# Minibinder variants against a RES domain-containing protein

The target is a RES domain-containing protein.

Target sequence: MPEYIRFQSAAPNRRGTFPGVFALTDGLRQSGRLSAEEVAWMDAVNARAIAAYPYPRSVDPDCYDRVRNPGARSWYLASATDLLAFTADYLTLLDRHDVPWHELRTRTPGRIVYADAVQVIATPHTIDDWPFR

Starting binder sequence: SLEEQIDRLIELMENAESQEELARLRAQFNRVVAEYSRENVPVHVTLIVIIKPSGRRKFILRLRDPRGRRRR

Here is the predicted structure of the unmutated complex.
Amino acid sequence: MPEYIRFQSAAPNRRGTFPGVFALTDGLRQSGRLSAEEVAWMDAVNARAIAAYPYPRSVDPDCYDRVRNPGARSWYLASATDLLAFTADYLTLLDRHDVPWHELRTRTPGRIVYADAVQVIATPHTIDDWPFR
Amino acid sequence: SLEEQIDRLIELMENAESQEELARLRAQFNRVVAEYSRENVPVHVTLIVIIKPSGRRKFILRLRDPRGRRRR
Repeated sequence: MPEYIRFQSAAPNRRGTFPGVFALTDGLRQSGRLSAEEVAWMDAVNARAIAAYPYPRSVDPDCYDRVRNPGARSWYLASATDLLAFTADYLTLLDRHDVPWHELRTRTPGRIVYADAVQVIATPHTIDDWPFR
Repeated sequence: SLEEQIDRLIELMENAESQEELARLRAQFNRVVAEYSRENVPVHVTLIVIIKPSGRRKFILRLRDPRGRRRR
């Protein structure tokens, strides 16, 4: 059984949810917290990620549909070493700005609704009792 | 009870001092959860490991009847 990895906020936001690493770094950018050098770096690496990895919604437009797939969230395959290494730079940015995050590991992410070579999107079996909304 | 064994194994896994000890405890945990699942069929098992910056581990276990009843 594969192991899956997700990086997310260590604390809930005001809505009680736990944003993933990319939502957290986007939040730093949108709040004006990044230097000009950090913004330029982020634009460059985001462009590389878009070029290198499938966008799940372009393959399955319904994968994040809140009615069909409540609580859907992405998990990296633990074998996706290039994507994990790529993500480490975003985690370093979060550390630099004192944004706390946790690494989550599981073999039981829920019902898998989308899968490719590097990630799955899974909806929890019991969204009401899931520990991270 | 199996539930009490599961709770004790989670505590032991969180406090394991070596990867070898953790692996033995995880194998024992998997066997006890499998026995629990056979006695309480059907059940969905969710196990999430949180890895803290210190390297400490926290385990979150949910055991749910597919009909929505909470078992743990």

All structures and binding effects described here are computed predictions, and none has been measured.

## The strands facing the target's C-terminal loop

Trial 1 swaps isoleucine 60 to glutamine in the binder's second strand, where the isoleucine rests against the target's Pro131 and Phe132. The variant underperforms the starting design in silico. Gln60 lies against target Trp130 instead. The binder's Ile48 picks up target Pro131, while its Arg62 loses a salt bridge to target Asp129 and gains a hydrogen bond to the Trp130 backbone. A polar amide is probably a poorer partner for this cluster of nonpolar rings.

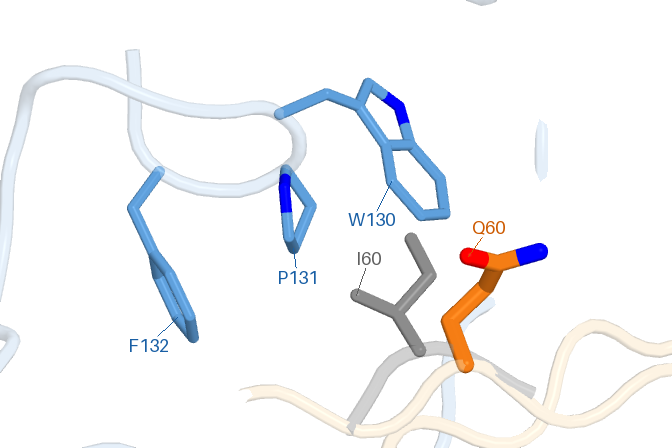
Isoleucine 60 to glutamine, with the old side chain in gray, the new one in orange, and target Trp130, Pro131 and Phe132 in blue. These views use one predicted model apiece and draw its polar contacts as dashes; only those that persist from model to model count as bonds in the text.

Trial 2 changes isoleucine 48 to alanine in the binder's first strand, at a position touching the target's Leu104, Trp130 and Phe132. In silico, it underperforms the start by a wide margin. No reliable bound arrangement is predicted, likely because a lone methyl group cannot fill the space among these large hydrophobic side chains. The starting design remains the current lead.

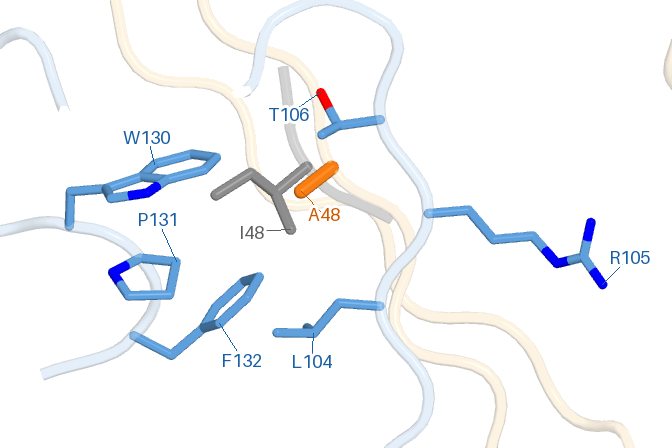
Isoleucine 48 to alanine, among target residues including Leu104, Trp130 and Phe132.

## The helix, loops and first strand

Trial 3 combines asparagine 30 to aspartate, in the binder's second helix, with proline 53 to lysine, in the loop after the first strand. Neither original residue makes a lasting contact with the target. The pair outperforms the start in silico, and both swaps enter the current lead. Asp30 forms a salt bridge with target Arg107, while Lys53 forms one with target Asp95 and leans on target Trp101. Elsewhere, binder Ile48 gains contact with target Pro131, and binder Arg62 loses its salt bridge to target Asp129. The new charge pairs plausibly explain the gain, though neither swap can be credited alone.

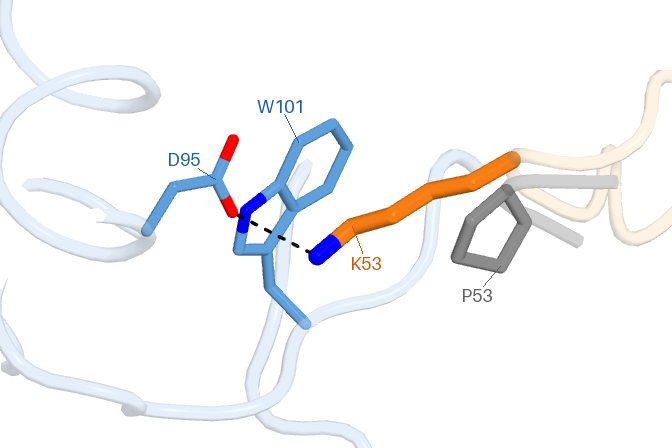
Proline 53 to lysine, with target Asp95 and Trp101.

Trial 4 swaps valine 45 to alanine, at a first-strand position that only grazes the target's Thr108. This variant underperforms the current lead in silico. Ala45 grazes the same residue, and binder Ile48 loses its contact with target Pro131. The direct contacts explain little, although valine's stronger preference for a strand conformation may help hold this segment in shape.

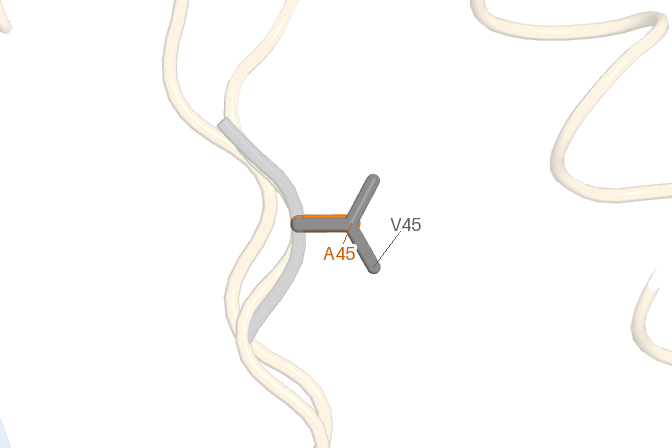
Valine 45 to alanine, with no target residue near enough to be drawn.

In trial 5, the swap is valine 49 to methionine. This first-strand valine pairs with the target's Arg105 through a hydrogen bond between their backbones. Methionine outperforms it in silico and is carried forward. The backbone bond persists, the new side chain lies against Arg105, and the binder's Arg26 now contacts target Arg107. A long, flexible, nonpolar side chain probably suits the hydrocarbon stretch of Arg105, adding packing to the existing strand pairing.

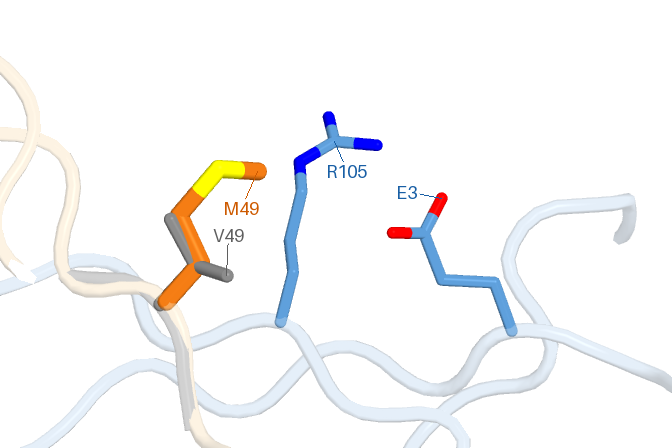
Valine 49 to methionine, with target Glu3 and Arg105.

Trial 6 changes lysine 53 to valine in the binder loop, where the lysine pairs with target Asp95 and touches target Trp101. The result underperforms the current lead severely in silico, and the binder has no dependable placement. Valine cannot form the salt bridge, but that is an incomplete explanation, since the starting design docks with proline here. Its branched side chain may also fit the loop's shape poorly.

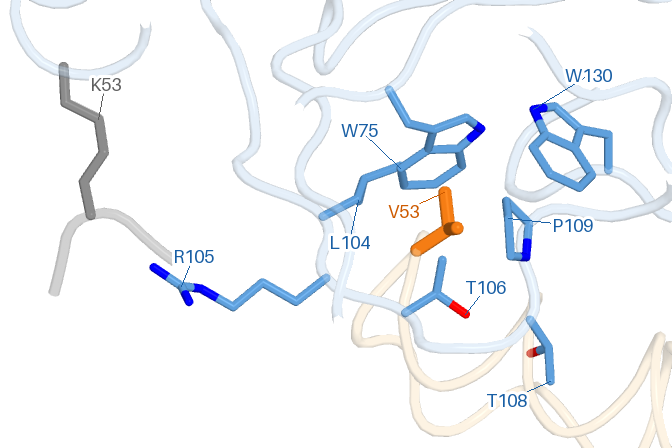
Lysine 53 to valine, laid onto the earlier design's pose, with target residues including Trp75, Leu104, Arg105 and Trp130.

Trial 7 swaps proline 42 to valine in the loop leading into the binder's first strand, where the proline has no persistent target contact. The variant outperforms the current lead in silico and takes its place. Val42 has no persistent target contact either, so the interface does not explain the gain. One possibility is that releasing proline's backbone constraint lets the adjoining strand settle more easily. The current lead now carries Asp30, Val42, Met49 and Lys53.

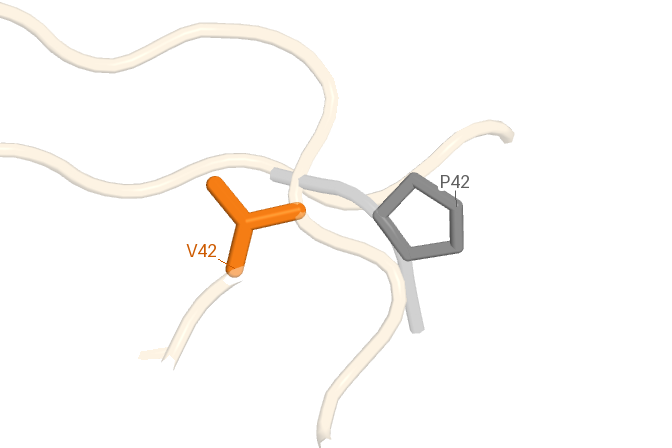
Proline 42 to valine, with no target residue within drawing range.

## Along the paired strands

Trial 8 changes isoleucine 51 to tyrosine. In the binder's first strand, this isoleucine shares a backbone hydrogen bond with target Glu103 and nestles against both Glu103 and Arg105. In silico, tyrosine greatly underperforms the current lead, yielding no convincing complex. Its large, rigid ring may be hard to accommodate beside those target side chains while the backbones stay paired.

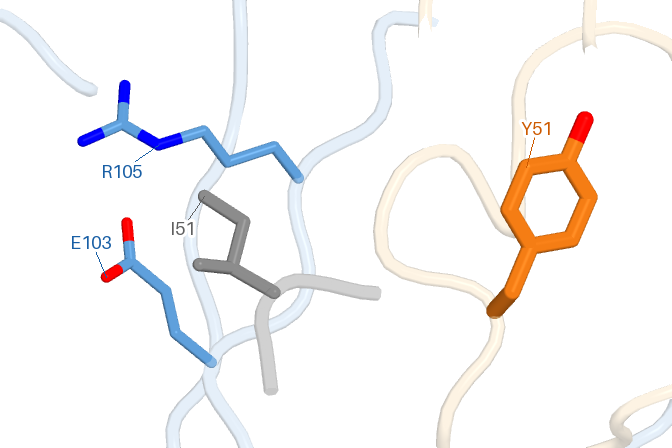
Isoleucine 51 to tyrosine, placed on the earlier design's pose beside target Glu103 and Arg105.

Trial 9 swaps the neighboring isoleucine 50 to tyrosine, on the strand face that meets the target's His102, Leu104 and Phe132. It underperforms the current lead in silico. Tyr50 reaches the same partners, but packing is lost between binder Ile51 and target Glu103, and between binder Lys52 and target His102. The site seems to admit the ring at a cost, perhaps because its bulk or polar hydroxyl fits less well than an aliphatic side chain.

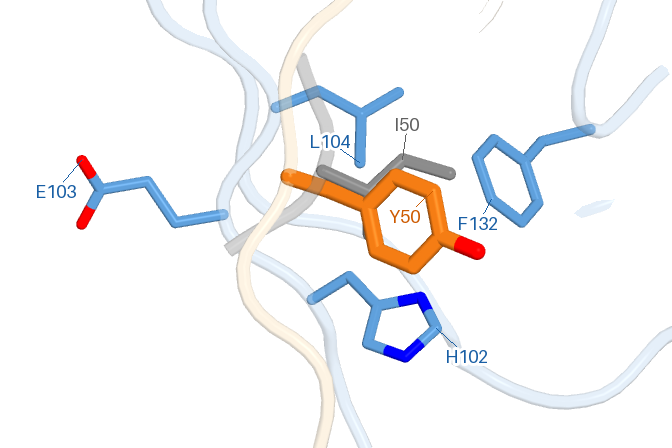
Isoleucine 50 to tyrosine, with target His102, Glu103, Leu104 and Phe132.

Trial 10 takes leucine 47 to proline, at a first-strand position joined to the target's Thr106 and Thr108 by backbone hydrogen bonding. The design underperforms the current lead heavily in silico. No trustworthy binding mode emerges. Proline lacks an amide hydrogen and distorts regular strands, so it probably disrupts the backbone geometry that this pairing needs.

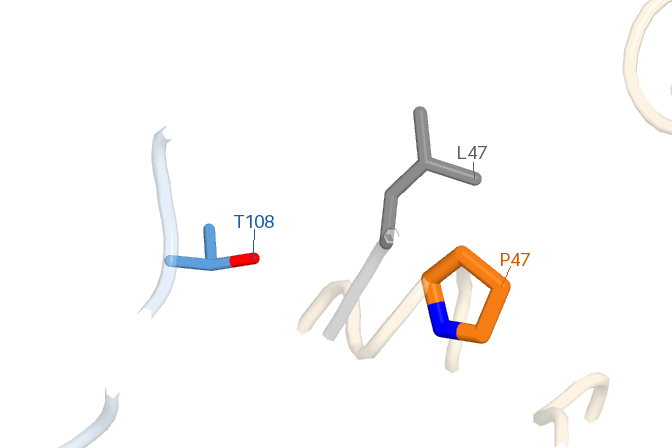
Leucine 47 to proline, overlaid on the earlier design's pose near target Thr108.

Trial 11 makes two first-strand swaps, methionine 49 to glutamine and isoleucine 51 to lysine. The methionine bonds to the backbone of target Arg105 and the isoleucine to that of target Glu103. Each also lies against its partner, and the isoleucine reaches Arg105 as well. Together, the swaps underperform the current lead in silico. Both backbone bonds survive and Gln49 still touches Arg105, but Lys51 rests only on Glu103. The binder's Thr46 and Lys52 also lose their contacts with target Trp130 and His102, respectively. Although this target surface is charged, nonpolar packing along its side chains may matter more than polar partners. The cost cannot be assigned to either swap alone.

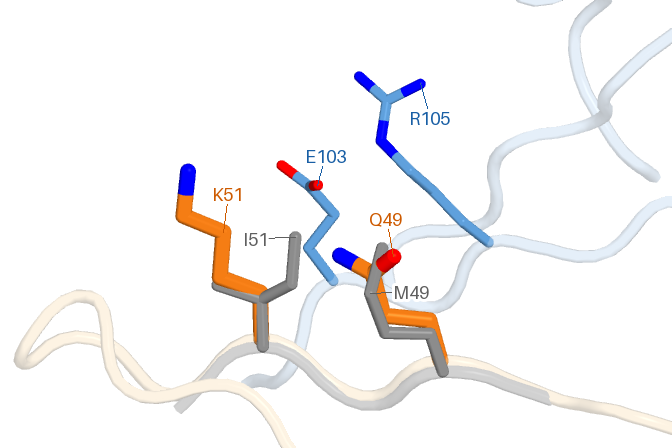
Methionine 49 to glutamine and isoleucine 51 to lysine, with target Glu103 and Arg105.

## The sheet and the flanking target histidines

Trial 12 swaps histidine 44 to leucine near the beginning of the binder's first strand, where the histidine sits against the target's His125. In silico, this underperforms the current lead by a large margin. The binder adopts a different pose, in which Leu44 has no stable target contact. Leucine's shape may suit the spot beside His125 poorly, but the contacts do not explain so large a rearrangement.

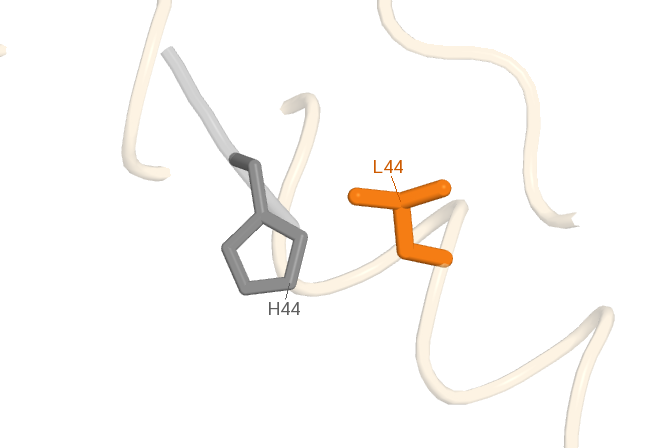
Histidine 44 to leucine, with the old binder laid onto the new pose and no target residue close enough to draw.

At the other end of that strand, trial 13 changes lysine 52 to threonine. The lysine leans on the target's His102. The variant roughly matches the current lead in silico and is not adopted. The shorter Thr52 only brushes His102, which suggests that this contact contributes little to predicted binding.

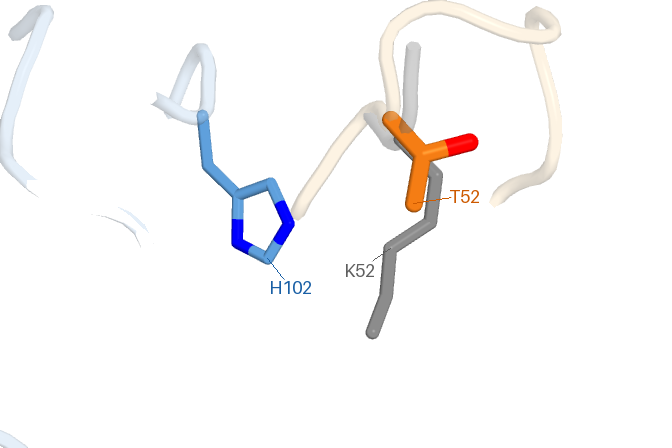
Lysine 52 to threonine, beside target His102.

Trial 14 swaps isoleucine 50 to leucine, again at the position facing target His102, Leu104 and Phe132. The two perform about equally in silico, and the current lead keeps isoleucine. Leu50 holds the same partners, so an aliphatic side chain of this size appears sufficient. Binder Lys52 loses its contact with target His102 here too, making that loss an unlikely explanation for the tyrosine result in trial 9.

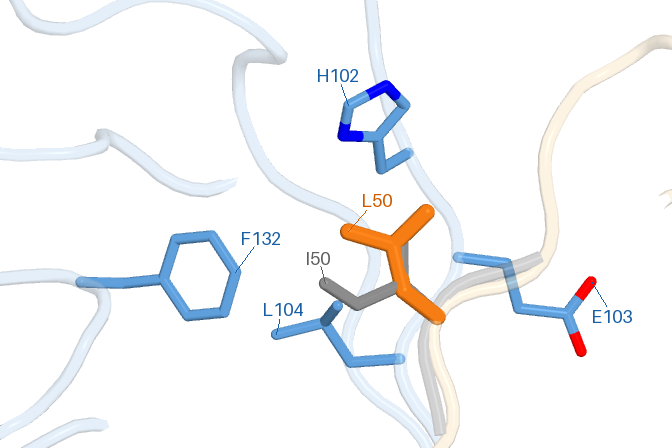
Isoleucine 50 to leucine, with target His102, Glu103, Leu104 and Phe132.

Trial 15 pairs leucine 47 to arginine with methionine 49 to aspartate. The leucine takes part in backbone hydrogen bonding with target Thr106 and Thr108, and the methionine both bonds to and lies along target Arg105. This combination drastically underperforms the current lead in silico, with no credible docked structure. Aspartate could in principle pair with Arg105, but it is short and a poor strand former, while arginine adds positive charge near an arginine-rich stretch of the target. Either swap, or both, could be responsible.

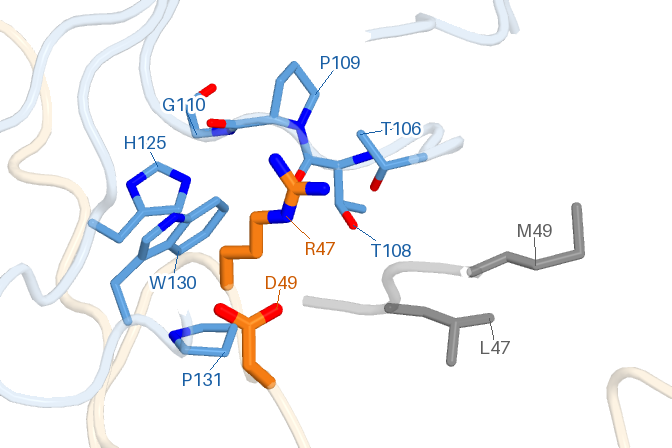
Leucine 47 to arginine and methionine 49 to aspartate, laid onto the earlier design's pose, with target residues including Thr106, Thr108, His125 and Trp130.

Trial 16 changes isoleucine 60 to methionine, at the second-strand position touching target Pro131 and Phe132. In silico it comes out about level with the current lead, which stays unchanged. Met60 keeps Pro131 and exchanges Phe132 for the target's Trp130. Taken with the glutamine variant, this suggests that nonpolar coverage of the loop matters more than which aromatic ring is reached.

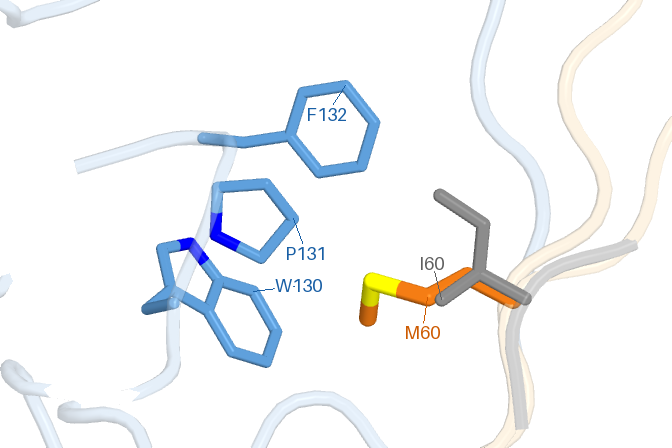
Isoleucine 60 to methionine, with target Trp130, Pro131 and Phe132.

Trial 17 swaps histidine 44 to glutamine, where the binder meets target His125. Performance in silico is essentially that of the current lead, and the histidine stays. Gln44 preserves the contact with His125, so a ring seems unnecessary here. Glutamine's similar reach and polarity may let it stand in for histidine.

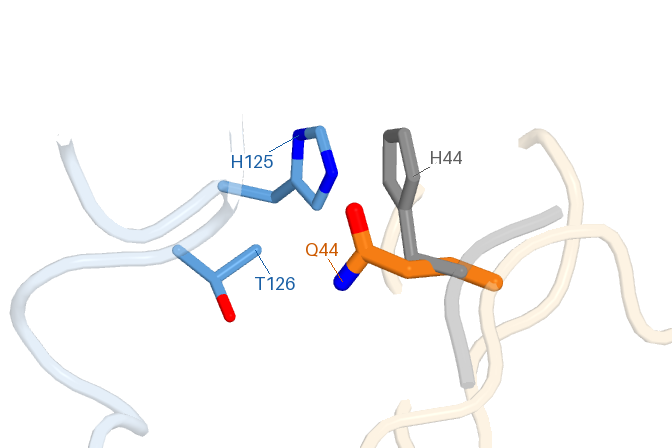
Histidine 44 to glutamine, with target His125 and Thr126.

Trial 18 combines histidine 44 to valine with lysine 53 to proline. The histidine contacts target His125, and the lysine forms a salt bridge with target Asp95. The double swap underperforms the current lead in silico. Val44 still rests on His125, but Pro53 only skims target Trp101 and His102. The Asp95 salt bridge is gone, as is the one between binder Asp30 and target Arg107. Losing these charge pairs is a plausible cause, although the valine may contribute as well.

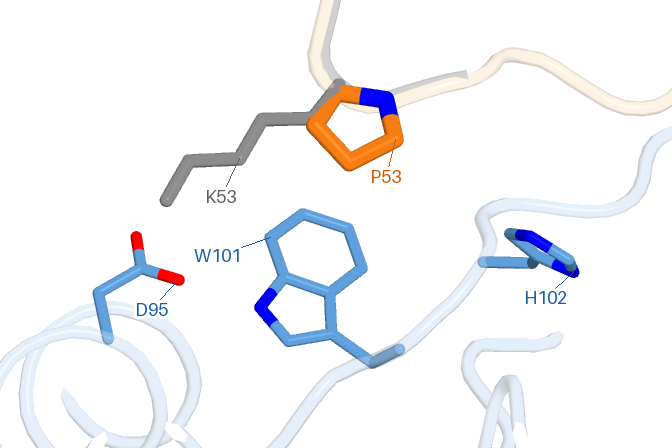
Lysine 53 to proline, with target Asp95, Trp101 and His102.

## The whole interface

The best design overall is the variant from trial 7, which far outperforms the start in silico and has a confidently predicted interface. It carries asparagine 30 to aspartate, proline 42 to valine, valine 49 to methionine and proline 53 to lysine.

Final binder sequence: SLEEQIDRLIELMENAESQEELARLRAQFDRVVAEYSRENVVVHVTLIMIIKKSGRRKFILRLRDPRGRRRR

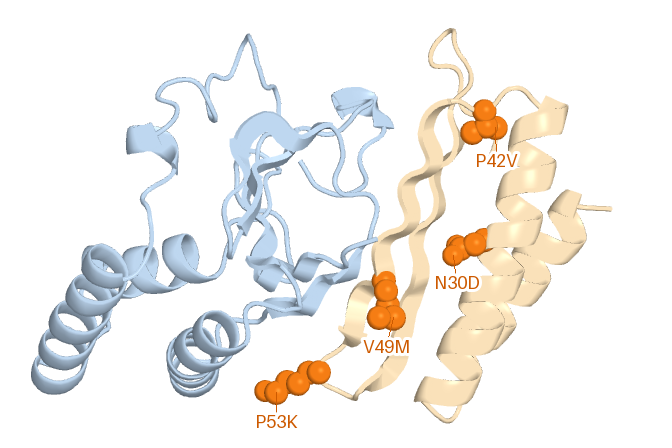
The final complex, with the target in pale blue, the binder in pale orange, and the side chains that differ from the start as orange spheres.

The predictions favor a binder strand that pairs with the target's strand, with backbone hydrogen bonds linking binder positions 47, 49 and 51 to the stretch from Glu103 to Thr108. On one face, binder Ile48, isoleucine or leucine at 50, and isoleucine or methionine at 60 cover the hydrophobic patch formed by target Leu104, Trp130, Pro131 and Phe132. On the other, nonpolar Met49 and Ile51 lie along the target's Arg105 and Glu103.

Around this core, the predictions favor complementary charges, with binder Asp30 facing target Arg107 and binder Lys53 facing target Asp95. The binder's Arg64 and Arg70 also pair with target Asp129, though neither is varied here. Histidine or glutamine serves at binder position 44, and lysine or threonine at 52. Valine is preferred at 42 and 45 despite little or no target contact, possibly for its effect on backbone shape.

The predictions disfavor shrinking binder position 48, placing tyrosine at 50 or 51, putting glutamine at 60, and introducing the tested polar or charged pairs across 47, 49 and 51. Proline at 47, leucine at 44 and valine at 53 are also best avoided, as each carries a large predicted cost.